The target is an MBL fold metallo-hydrolase from Thiolapillus sp.

Target sequence: MFPLLLMLLSGVAQALENGNGLRLQKMSEQVYAVVGPYGGRTPQNLGNNATFGFVVTDEGVVLIDSGGTYQGAEAIDRLIKQVTDKPVKYVLNSGGQDHRWLGNGYFKERGARVIASEAVVADQHKRLQDQMFMLGNQVGEKEIVGTEPVYADETFTDSMRFILGSTVFELQRVGPAHTPGDSLVWLPRKKIVFTGDVVFVGRIPGVLAHSNSKGWINAFDAMASLKPKVIVPGHGPVTDLAQARKDTRDYLVPVYKCQVIEIQLKNRKKTMRNPVQDGTIMI

Starting minibinder: SKITKKIEKEIEKELKEAKEALRKFKKFEKKQYSTKQSEKIIKRLRRAIKELEELLKIVKKIQ

Every structure and outcome here is a computed prediction, and none has been measured.

Q: What happens when the starting binder changes I to E at position 7 and E to F at position 17? In its first helix, I7 rests against the target's I281, and E17 forms a salt bridge with the target's K257.

A: The variant scores level with the starting design, which remains the incumbent, the best so far. E7 only grazes target R268, and F17 brushes target K257 and I261. Binder K24 now lies near the like charge of K257. Neither original contact seems essential, although the mutations could be offsetting each other.

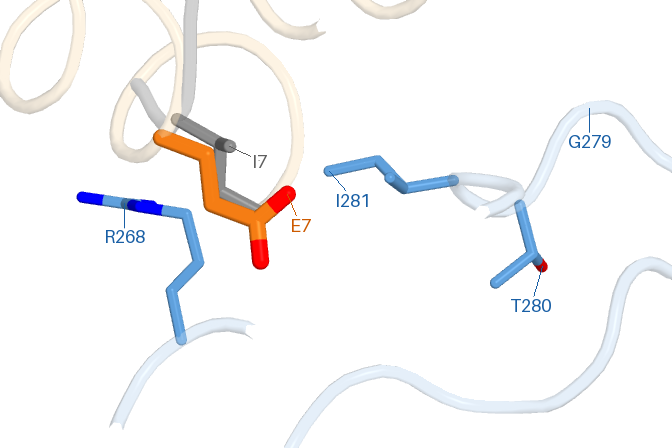
I to E at binder position 7 near target R268 and I281, with the old side chain gray, the new one orange and target residues blue. Each close-up shows one of several predicted models, with close polar atoms joined by dashes; some don't hold up in repeat predictions, and the text doesn't count them.

Q: How about F to W at position 25? This first-helix phenylalanine lies against target Y251, P254 and V255.

A: It scores below the incumbent and is dropped. W25 touches the same residues, but binder A21 loses target K257, and binder I41 and R44 lose target C258. The larger ring may prop the binder away from the target helix.

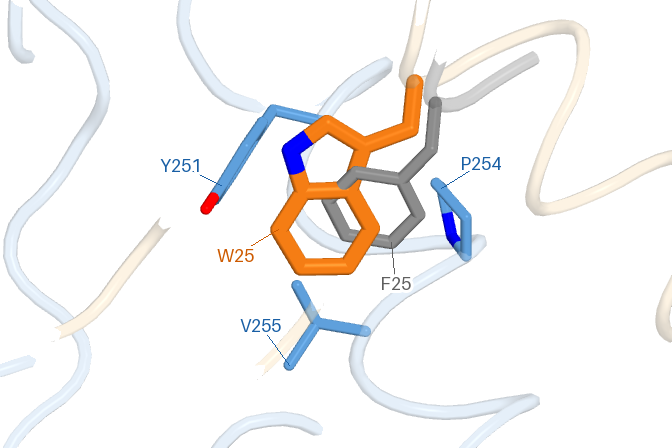
F to W at binder position 25, with target Y251, P254 and V255.

Q: What comes of I to A at position 41 with L to F at position 52? In the second helix, I41 meets target V255 and C258, while L52 meets target L265.

A: The score is about unchanged, so the incumbent stays. A41 hardly reaches C258, whereas F52 keeps L265 and adds target Q264. Binder A21 and R44 lose their packing against target K257 and C258, respectively. Extra bulk at one site might compensate for less at the other, or both may simply be tolerant.

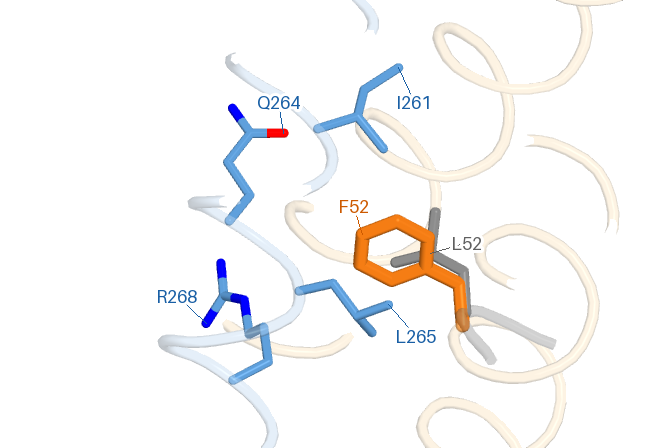
L to F at binder position 52, with target I261, Q264, L265 and R268.

Q: And Q to F at position 32? At the end of the first helix, Q32 touches target I204 and hydrogen-bonds to target D247.

A: This variant scores above the incumbent and replaces it. F32 lies across the target loop at G202, R203 and I204. The hydrogen bond goes, as does the contact of binder A21 with target K257, but binder K31 gains a salt bridge to D247. A flat, nonpolar ring probably covers this loop better than an amide, while lysine takes over as the acid's partner.

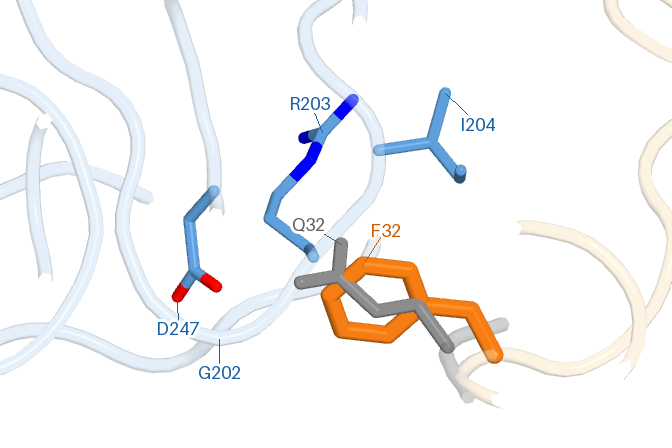
Q to F at binder position 32, with target G202, R203, I204 and D247.

Q: With F32 in place, what about E to N at position 14 and I to L at position 58? E14, in the first helix, contacts target Q264 and forms a salt bridge with target R268. I58, in the second, leans on target I283.

A: The pair scores much like the incumbent and is not kept. N14 hydrogen-bonds to Q264, and L58 shifts to target M272. Each trades one contact for another, which may explain the tie.

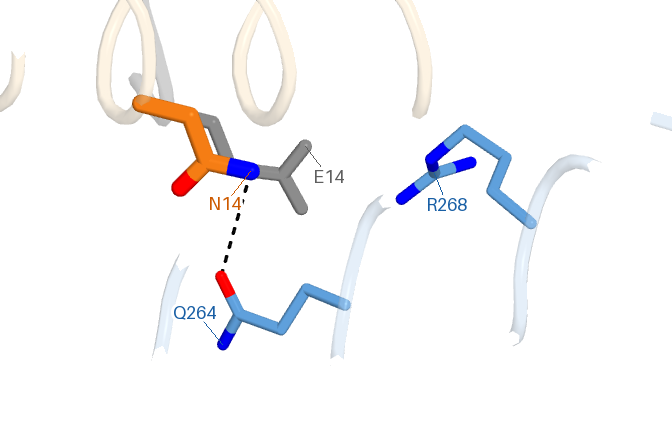
E to N at binder position 14, with target Q264 and R268.

Q: What does T to S at position 35 do? T35, in the loop between the binder's helices, only skims target I204.

A: It scores above the incumbent, and S35 is carried forward. Serine's own contact is just as faint, but nearby binder Y33 now nestles against I204 and hydrogen-bonds to its backbone. Removing threonine's methyl group may let the loop settle differently, making the benefit indirect.

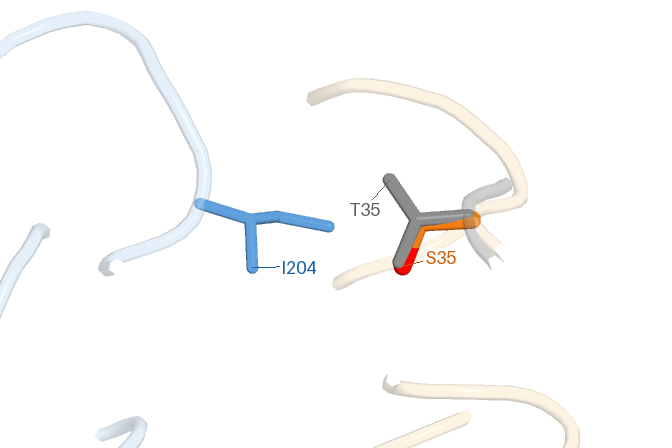
T to S at binder position 35, beside target I204.

Q: How does S to A at position 38 fare? This second-helix serine hydrogen-bonds to target Y251.

A: The score falls below the incumbent's, so serine stays. A38, lacking a hydroxyl, makes only glancing contact with target I204 and Y251. Binder Y33 loses its backbone hydrogen bond and picks up target Y38 and G39. Binder A18 and K24 lose target I261 and P254, though binder K27 gains a salt bridge to target D250. The hydroxyl plausibly helps position this end of the binder.

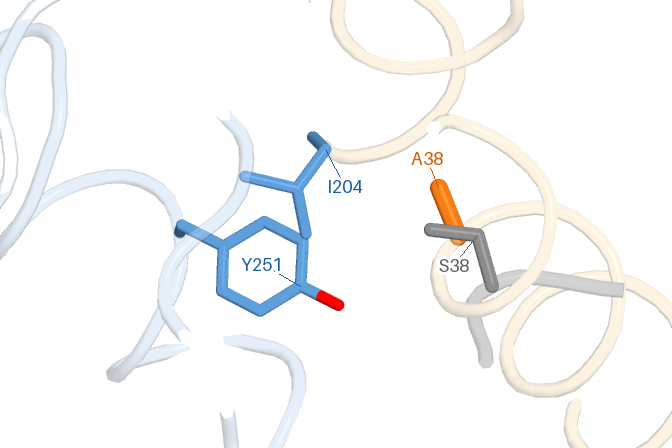
S to A at binder position 38, with target I204 and Y251.

Q: What if Y to I at position 33 accompanies A to L at position 48? Loop residue Y33 holds target I204 through packing and a backbone hydrogen bond. A48, in the second helix, scarcely reaches target I261 and L265.

A: Together they score below the incumbent and are discarded. I33 keeps little contact with I204, while L48 presses against target I261, E262 and L265. Binder A18 loses I261, binder I41 loses target C258, and the bond from binder S38 to target Y251 disappears. Leucine may crowd the interface, but neither mutation can be blamed separately.

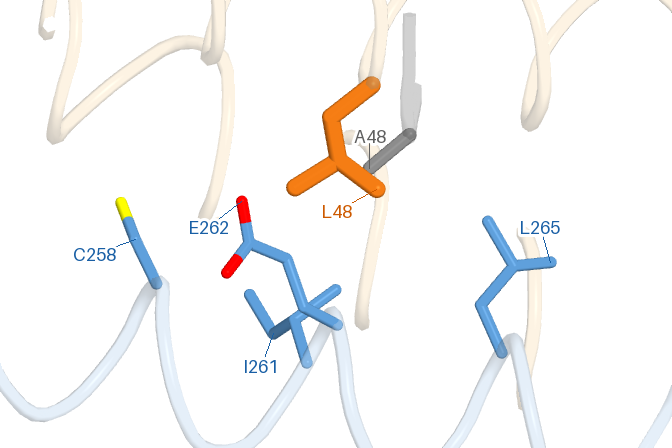
A to L at binder position 48, with target C258, I261, E262 and L265.

Q: What follows from E to I at position 10, where the first-helix glutamate forms a salt bridge with target R268?

A: The variant scores far below the incumbent and is set aside. I10 merely brushes R268, and binder I11, A18 and K24 lose target R268, I261 and P254, respectively. Isoleucine cannot pair with arginine's charge, and the losses along the helix suggest that the salt bridge helps anchor it.

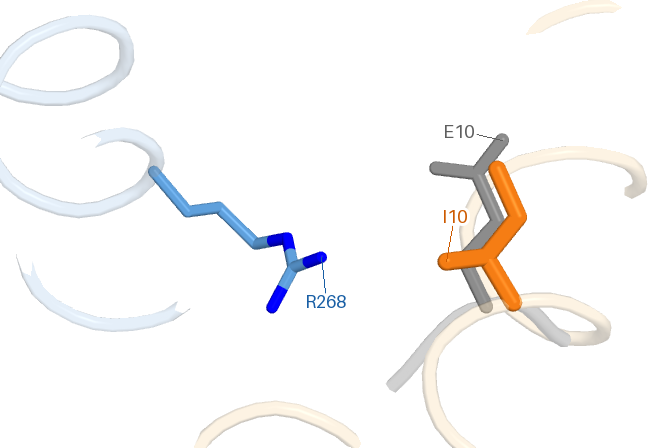
E to I at binder position 10, beside target R268.

Q: And K to W at position 31, the first-helix lysine that pairs with target D247?

A: Tryptophan scores below lysine, leaving the incumbent in place. W31 spreads over target G202, R203, I204 and D247, but the salt bridge is gone and binder F32 loses I204. Other contacts shift too: binder K27 gains a salt bridge to target D250, while binder A18 and K24 lose target I261 and P254. The ring probably competes with F32 for the loop while depriving D247 of a countercharge.

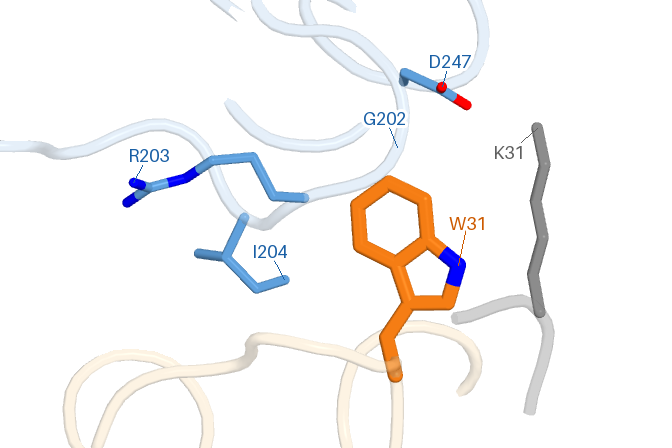
K to W at binder position 31, with the old binder laid onto the new pose and target G202, R203, I204 and D247 drawn.

Q: What about I to R at position 62? Near the end of the second helix, I62 has no consistent contact with the target.

A: The score barely moves, and I62 is retained. R62 hydrogen-bonds to the backbone of target I283. A bond between two chain ends, both likely mobile, may be worth little.

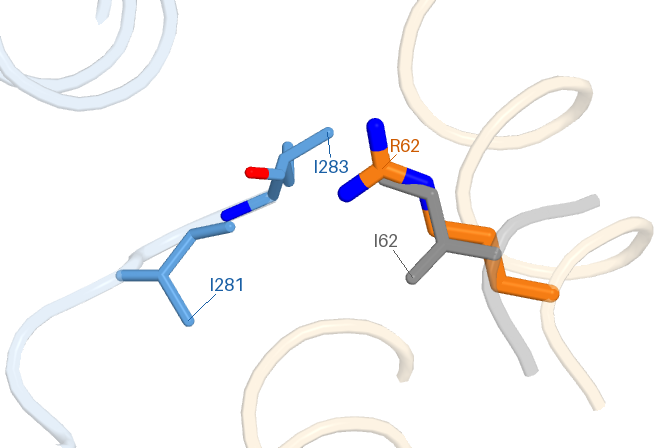
I to R at binder position 62, with target I281 and I283.

Q: How does V to F at position 59 compare? This second-helix valine lightly touches target M272.

A: It scores on a par with the incumbent and is not adopted. F59 reaches target I283, while binder A18 loses target I261. Added contact with the target's tail again seems to matter little.

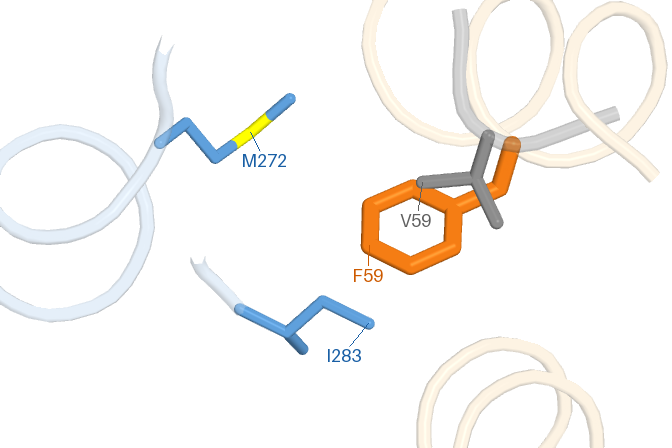
V to F at binder position 59, with target M272 and I283.

Q: What does E to S at position 14 do on its own? E14 still lies against target Q264 and pairs with target R268.

A: The variant ties with the incumbent, which stays. Like asparagine earlier, S14 hydrogen-bonds to Q264, and binder A18 loses target I261. This salt bridge appears dispensable, perhaps because binder E10 remains available to R268.

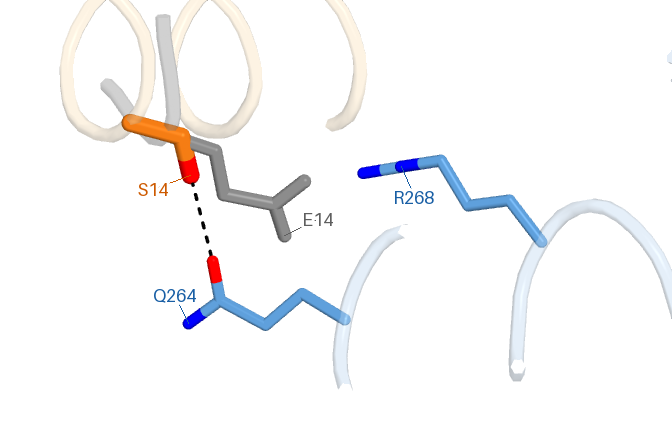
E to S at binder position 14, with target Q264 and R268.

Q: What happens with F to V at position 25 and Y to N at position 33? F25 sits against target Y251, P254 and V255, and Y33 touches target I204 and bonds to its backbone.

A: The pair scores above the incumbent and takes its place. V25 keeps Y251 and P254, while N33 only grazes I204. Binder A21 regains target K257, and binder F28 gains target I204 and D247. Binder Q37 loses its hold on target P205 and V207. A smaller residue at 25 may let the helix sit closer, consistent with tryptophan's setback, but the credit cannot be divided. Evidently Y33's contacts are not indispensable.

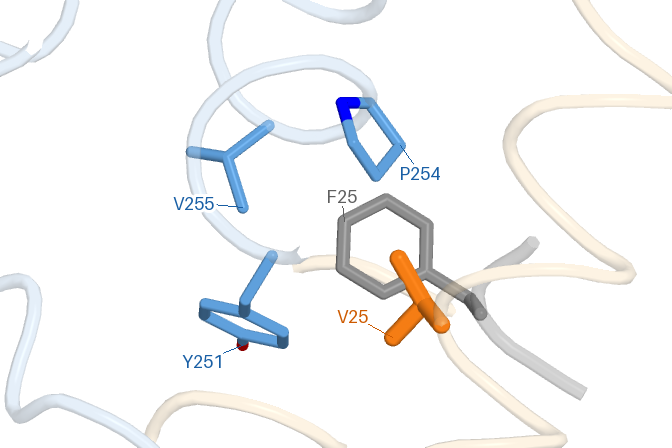
F to V at binder position 25, with target Y251, P254 and V255.

The best design overall carries V25, F32, N33 and S35. It scores far above the start, with a confidently predicted interface.

Final sequence: SKITKKIEKEIEKELKEAKEALRKVKKFEKKFNSSKQSEKIIKRLRRAIKELEELLKIVKKIQ

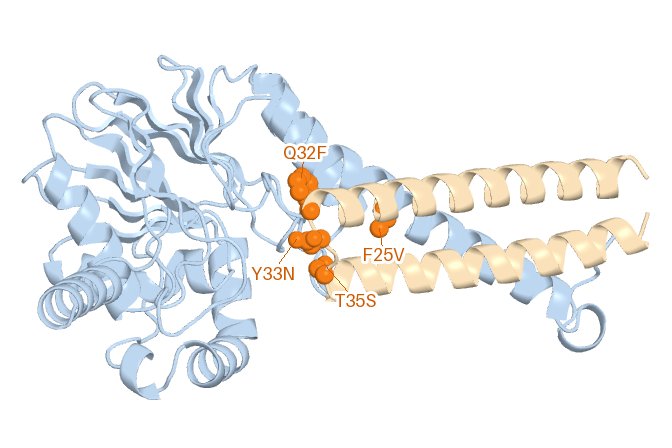
The whole final complex, with the target pale blue, the binder pale orange and the side chains that differ from the start as orange spheres.

Q: What does this target want from a binder?

A: The predictions favor a nonpolar face along the target's helical surface, flanked by complementary charges. Binder E10 should stay acidic for target R268, and K31 basic for target D247. An aromatic ring at binder position 32 suits the target's G202 to I204 loop, with F28 alongside. Binder V25, I41, L45 and L52 line the target stretch from Y251 to L265. Binder R44 and E51 pair with target E262 and K269, though neither is tested by mutation.

Serine is favored over threonine at binder position 35 and over alanine at 38. Valine at 25 with asparagine at 33 is favored as a pair. Position 14 tolerates small polar residues, and extra contacts from 59 or 62 bring no clear predicted gain. The changes to avoid are isoleucine at 10, tryptophan at 25 or 31, and isoleucine at 33 combined with leucine at 48.